A Two-Helix Minibinder Against a Bacterial DUF7716 Protein

The surface covered by the binder ran from an edge of strands and loops rich in charged residues, across a helix, to a loop bearing hydrophobic side chains. It belonged to a bacterial DUF7716 domain-containing protein, and the binder was a 74-residue minibinder with two helices.

Target sequence: MEEPELRKKYTLPEIIEIAIENKGNFNDVCLYTKNYTTFATVELVCYLDHYPKIKDDDTEVYPGFVVENSLELFFYGQQFEDVIASIENQNKEASIDDYIKALNFYFENDAFIIKNLR

Starting binder: SREEIEEEIRILQELLAGFEAEYRELLAEFFALVNDPSPEAQFRVKELQVELKVVRYIIYLIDRQIRKLENMLE

Computed backbone of the complex, before any changes:
């Protein structure tokens, strides 16, 4: 069973496949990406790193790697896993594109996409 | 004090565990109904989306506060 590595360059399809094979490994990490503006595609590059630290004044301090590489928070790991699970439960033969569409929907709506609905 | 912060963390961890259990129950119900085409099931699925969103946000706030308190102990 392959565990995802922190601060390693992944494509979105690669990280989705890891999540499908190794559920639960994302509980303590966040997905970060560069220049996510409107929607993710198969070419989106993702990195894993720790949750931001929270200072006494409620400000968030992102990991040094995230700041140094100008990355943006894409998903908390638990939310990412929930979206993957939601599509797996709706369609056992879902394509990578189906998962990406679901991630984009959740990112925009804070809700799970329902198969065959637009 | 350190003891007060540690006690607050314990209280929040218990609260978090309760909401995480609620979230898992709602999610299980969502998974059980999401493919059911009946109007009743689809109506409940829409309700569950709202409930899941609210509980996820509560979990986020509690987890965030725990992380803040843990940082204060460092």
């Amino acid at each position: 069973m392959e565990e995802p590595e922190l601060r390693k360059k992944y494509t979105l399809p690669e990280i989705i496949e890891i999540a499908i094979e190794n559920k639960g490994n994302f509980n303590d990490v966040c997905l970060y990406t560069k220049n996510y503006t409107t929607f993710a595609t198969v070419e989106l590059v993702c990195y894993l790193d720790h949750y931001p630290k929270i200072k006494d004044d409620d400000t968030e301090v992102y990991p040094g790697f995230v700041v140094e590489n100008s990355l943006e928070l894409f998903f908390y790991g638990q939310q990412f896993e929930d979206v993957i699970a939601s599509i797996e439960n709706q369609n056992k033969e879902a394509s990578i594109d189906d998962y990406i569409k679901a991630l984009n929907f959740y990112f925009e709506n804070d809700a799970f996409i329902i198969k065959n609905l637009r | 004090s350190r003891e007060e912060i540690e006690e607050e963390i314990r209280i929040l961890q218990e609260l978090l565990a309760g909401f995480e259990a609620e979230y898992r129950e709602l999610l299980a119900e969502f998974f059980a109904l999401v493919n059911d085409p009946s109007p009743e099931a689809q109506f409940r699925v829409k309700e569950l989306q709202v409930e899941l969103k609210v509980v996820r946000y509560i979990i986020y706030l509690i987890d965030r506060q725990i992380r803040k308190l843990e940082n204060m102990l460092e």

Every structure here was computed, and every change in binding reflected a model's assessment of the predicted interface, with nothing measured. Each round mutated the parent sequence, meaning the best design so far, and was compared with it.

Round one was Y23F+L27M+N35R+K68L. Y23 had hydrogen-bonded to target D82, L27 had rested on target F112, N35 had bonded to the target's N89 backbone, and K68 had lain along target I54 to D56 while pairing with D58. The result was a large predicted loss. No reliable pose emerged, so the cause could not be traced.

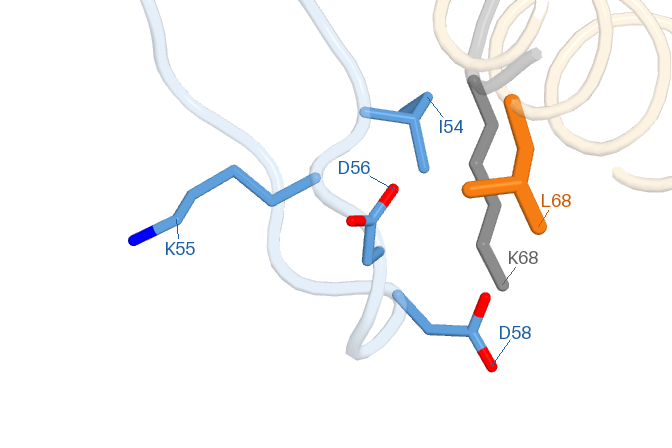
K68L is shown beside target I54, K55, D56 and D58, with the old side chain gray, the new one orange and target residues blue. Each close-up shows one of several predicted models, with close polar atoms joined by dashes; the text goes by what most predictions agree on, which may be fewer bonds.

Round two tried K46R+Q49K+K53R+K68I on the second helix. K46 had no steady partner, Q49 had held the side chain and backbone of target F112, binder K53 had touched target D110, and K68 had paired with target D58. The calculation strongly disfavored the set. Again the binder could not be placed with confidence. Both rounds removed the charge at 68, but neither isolated that change.

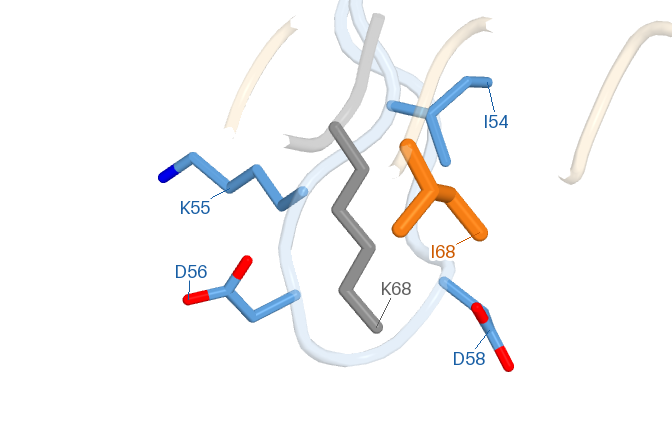
K68I is shown with target I54, K55, D56 and D58.

Round three, R67E, replaced a second-helix arginine that had leaned on target Y51 and I54 and bonded to the P52 backbone. This was expected to hurt. The glutamate touched target K53 and I54 but missed Y51 and P52. A negative charge probably sat poorly so near the target's acidic D56, D58 and E60.

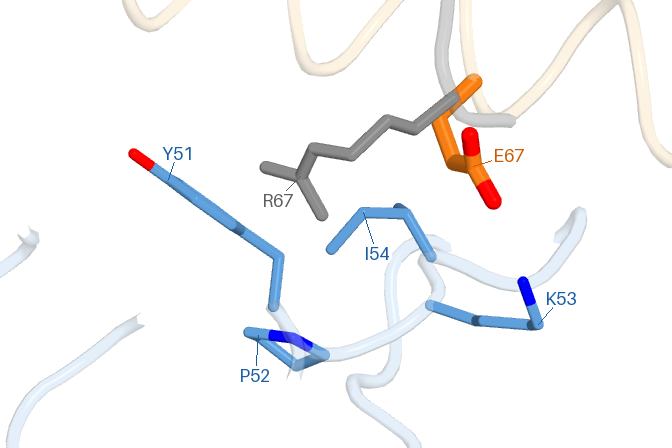
R67E is shown with target Y51, P52, K53 and I54.

Round four combined F31L+Q49N+N71Y+M72R. F31 had covered target A85, S86 and N89, Q49 had held target F112, and N71 and M72 had only grazed target K53 to D56. The combination was predicted to stabilize the complex, and it became the parent sequence. L31 kept target S86 and N89, while N49 preserved the F112 backbone bond and added A111. Y71 lay across target K53, I54 and K55, and R72 formed a salt bridge with target D56. Fuller coverage of that edge plausibly helped, though no single mutation could be credited.

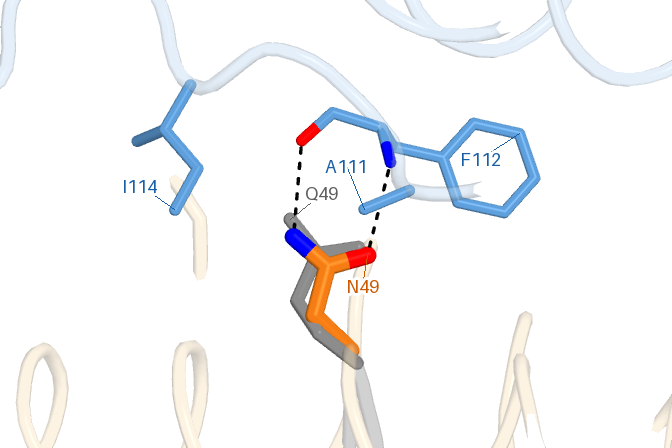
Q49N is shown with target A111, F112 and I114.

In round five, Y60F removed the hydroxyl from a second-helix ring that had packed against target Y76. The change was predicted to be neutral and was not kept. The phenylalanine scarcely reached Y76, suggesting that this contact contributed little.

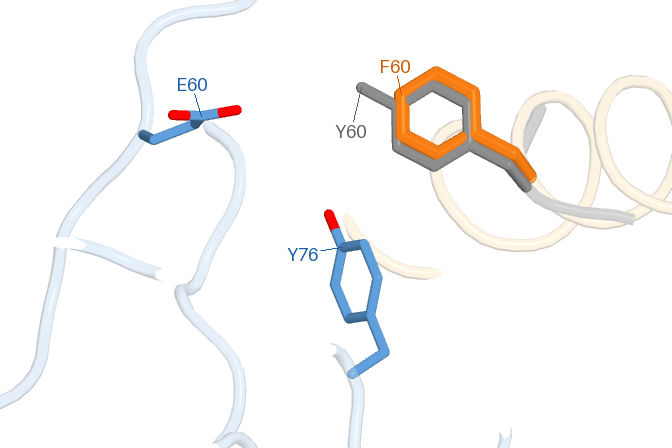
Y60F is shown with target E60 and Y76.

Round six made R67Q, where the arginine had rested on target Y51 and I54. The calculation was essentially indifferent, and the arginine stayed. Glutamine packed on target I54 and bonded to its backbone. Given round three, the position seemed to tolerate losing its positive charge better than acquiring a negative one, although the parent sequences differed.

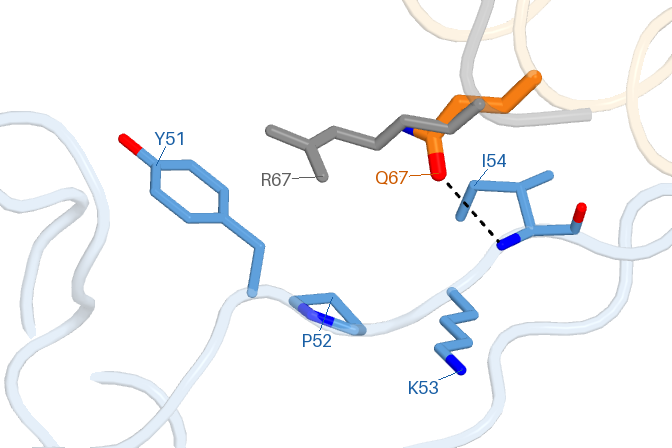
R67Q is shown with target Y51, P52, K53 and I54.

Round seven brought Y23R+R56M+R64P+E74M. Y23 now only brushed the target, R56 had engaged target Q79 and D82, R64 had touched target I54 and bridged D58 and E60, and E74 had paired with target K53. A large predicted loss followed. R23 picked up a salt bridge to target D82, but the other three new residues made little contact. Proline, which lacks a backbone amide hydrogen, may also have distorted the second helix.

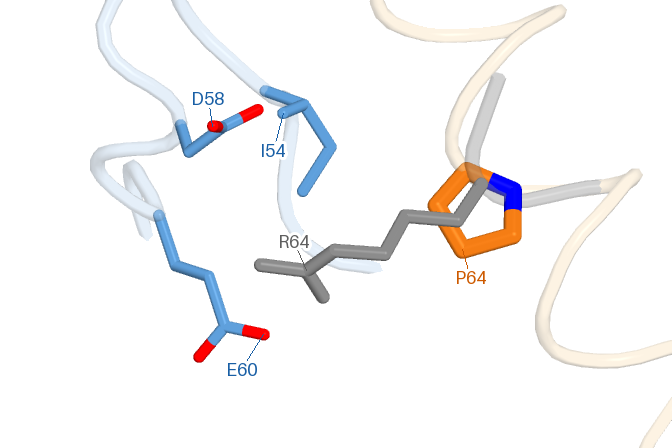
R64P is shown with target I54, D58 and E60.

Round eight tested E20S+L27K+L31K+R56P. E20 had skimmed target Q78, L27 had packed on target D82 and F112, L31 on target S86 and N89, and R56 had engaged target Q79 and D82. These were expected to hurt badly. K27 paired with target D82 but left F112, K31 kept only N89, and S20 and P56 had no steady partners. Binder F30 and N49 also lost contacts with F112, so the lysines, the helical proline or both may have loosened that patch.

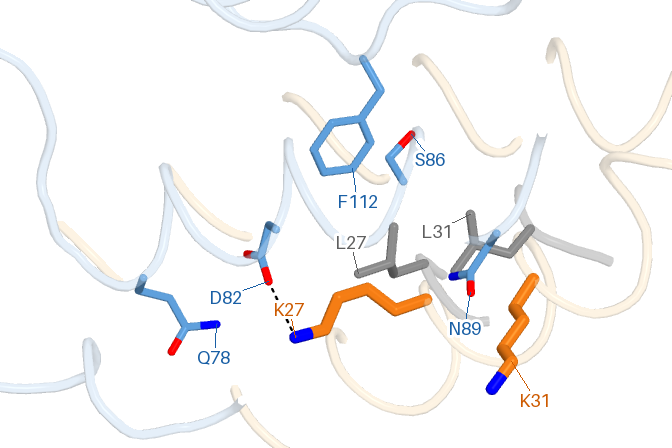
L27K and L31K are shown with target Q78, D82, S86, N89 and F112.

Round nine, E74H, altered the binder's terminal residue, which had formed a salt bridge with target K53. Neither a gain nor a loss was predicted, and the parent sequence stood. Histidine found no lasting partner, so this bridge, on a probably mobile chain end, appeared dispensable.

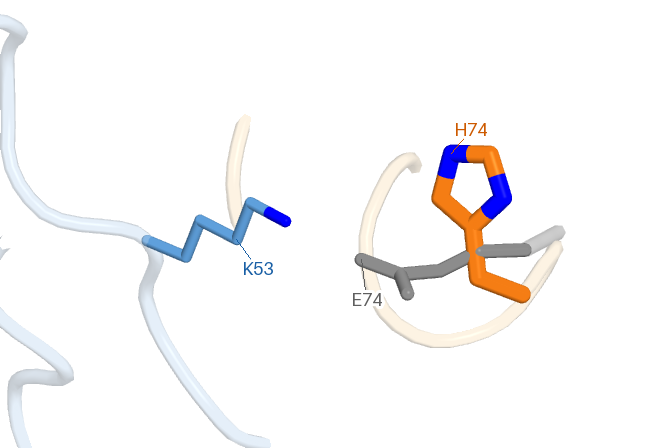
E74H is shown with target K53.

Round ten was F30M+R56F+Y60I+R64Y. F30 had touched target F112 and I114, R56 target Q79 and D82, Y60 target Y76, and R64 target I54, D58 and E60. The set was predicted to be deleterious. M30 kept only F112, F56 packed on Y76 and Q79, I60 stayed on Y76, and Y64 touched I54 and hydrogen-bonded to D58. Those contacts apparently did not compensate for losing both arginines' salt bridges to an acidic surface.

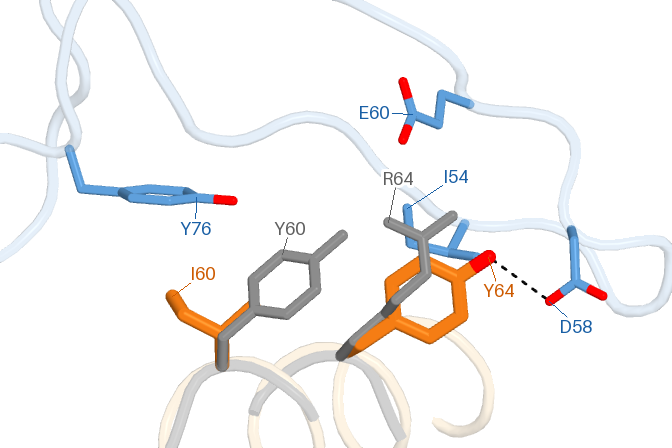
R64Y and Y60I are shown with target I54, D58, E60 and Y76.

Round eleven introduced Y23D+Y60L+R64K+K68A. Y23 had been loosely near target D82, Y60 had met target Y76, and R64 and K68 had both touched target I54 and paired with D58. The calculation disfavored this variant. L60 still met Y76, but K64 bridged only target E60, and A68 retained only I54. Target D58 thus lost both partners, while D23 put a like charge beside target D82. Either could have contributed.

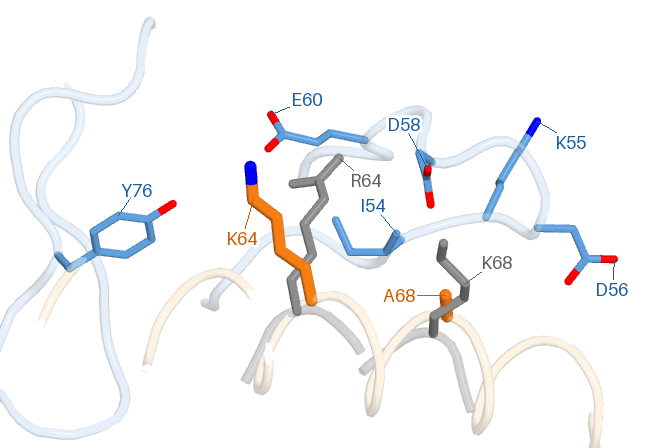
K68A and R64K are shown with target I54, K55, D56, D58, E60 and Y76.

Round twelve made N49D alone, at the asparagine that had packed on target A111 and F112 and bonded to the F112 backbone. It was predicted to destabilize the complex severely. Aspartate hardly touched either residue, and binder V45 lost target I114. The two side chains are nearly the same size, but aspartate cannot donate a hydrogen bond, and its charge was probably costly beside a hydrophobic loop.

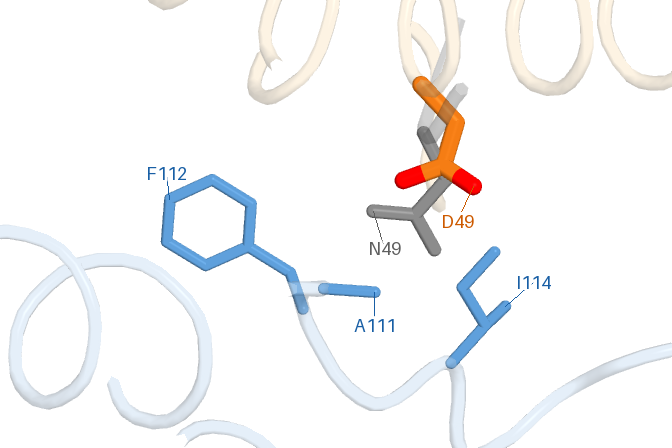
N49D is shown with target A111, F112 and I114.

Round thirteen tried E20S+L52Y+K53N+R67M. E20 had grazed target Q78, L52 had packed on target F112, binder K53 on target D110, and R67 on target Y51 and I54. The predicted loss was large. Yet Y52 kept F112 and bonded to target Y106, and N53 bonded to the D110 backbone, while M67 kept only I54 and S20 had no steady contact. The contacts did not explain a loss this size.

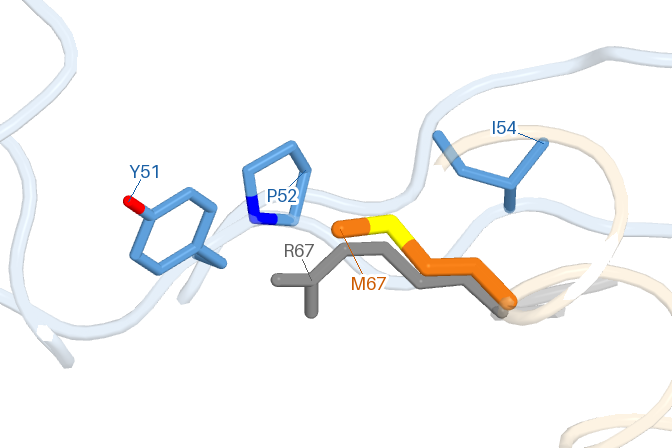
R67M is shown with target Y51, P52 and I54.

Round fourteen tested K53R, at the binder lysine lying against target D110. It was expected to make little difference and was not adopted. Arginine made the same contact, suggesting that either long, basic side chain served and that this mutation was not the main problem in round two.

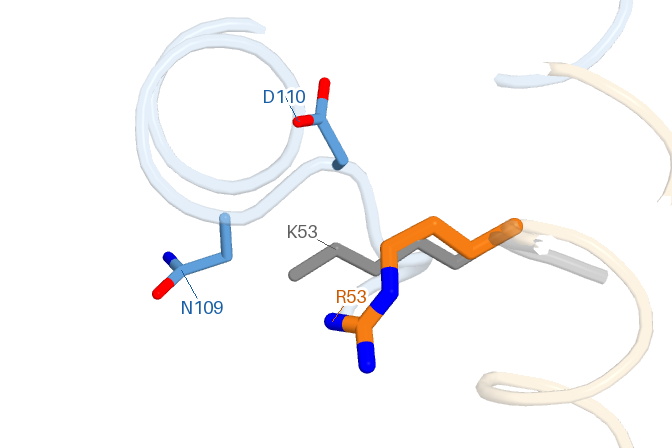
K53R is shown with target N109 and D110.

Round fifteen, L27F, changed a first-helix leucine that had packed on target D82 and F112. It gave a predicted gain and became the parent sequence. The ring kept both contacts and reached target A85, which the binder's position 31 had stopped covering in round four. The larger hydrophobic side chain probably filled space between the target's helix and loop.

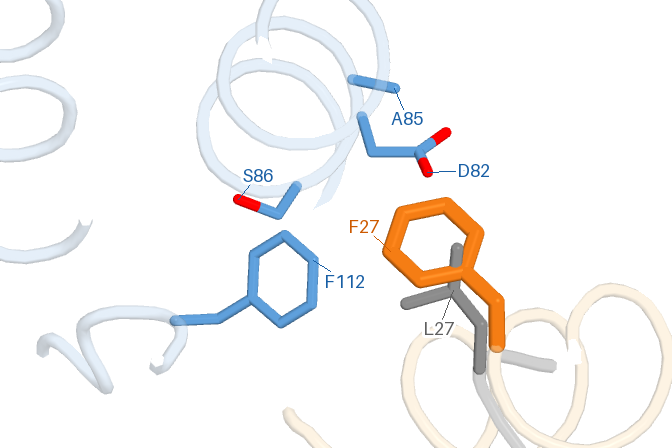
L27F is shown with target D82, A85, S86 and F112.

Round sixteen combined L31K+N49K+L52M+R64V. L31 had covered target S86 and N89, N49 and L52 had flanked target F112, and R64 had bridged target D58 and E60. The calculation strongly disfavored it. With no trustworthy pose, any explanation was tentative, but the mutations had altered all three parts of the interface at once.

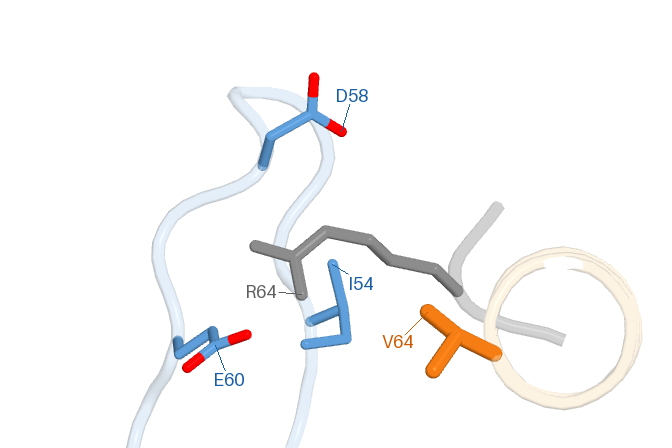
R64V is shown with target I54, D58 and E60.

The best design therefore carried L27F+F31L+Q49N+N71Y+M72R. It had a confidently modelled interface and a large predicted gain over the start.

Final binder: SREEIEEEIRILQELLAGFEAEYRELFAEFLALVNDPSPEAQFRVKELNVELKVVRYIIYLIDRQIRKLEYRLE

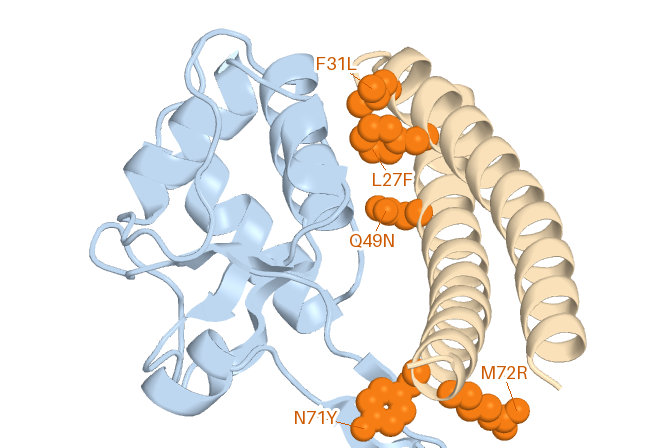
The whole final complex is shown with the target pale blue, the binder pale orange and side chains differing from the start as orange spheres.

The predictions favored a hydrophobic cluster around target F112 and I114, built from binder F27, F30, V45 and L52, with L31 on the neighboring target helix. They also favored a neutral amide at binder position 49, bonding to the F112 backbone. The clearest single-mutation evidence supported phenylalanine at 27 and asparagine over aspartate at 49.

At the target's charged edge, the favored designs set basic R64, K68 and R72 against D56, D58 and E60, with Y71 across target K53 to K55, though these positions were only changed in groups. Binder positions 53, 60, 67 and 74 each tolerated a substitution. The predictions argued against acidic residues at 49 and 67 and, less directly, against helical prolines, lysines at 27 and 31, and removing the basic side chains facing target D58.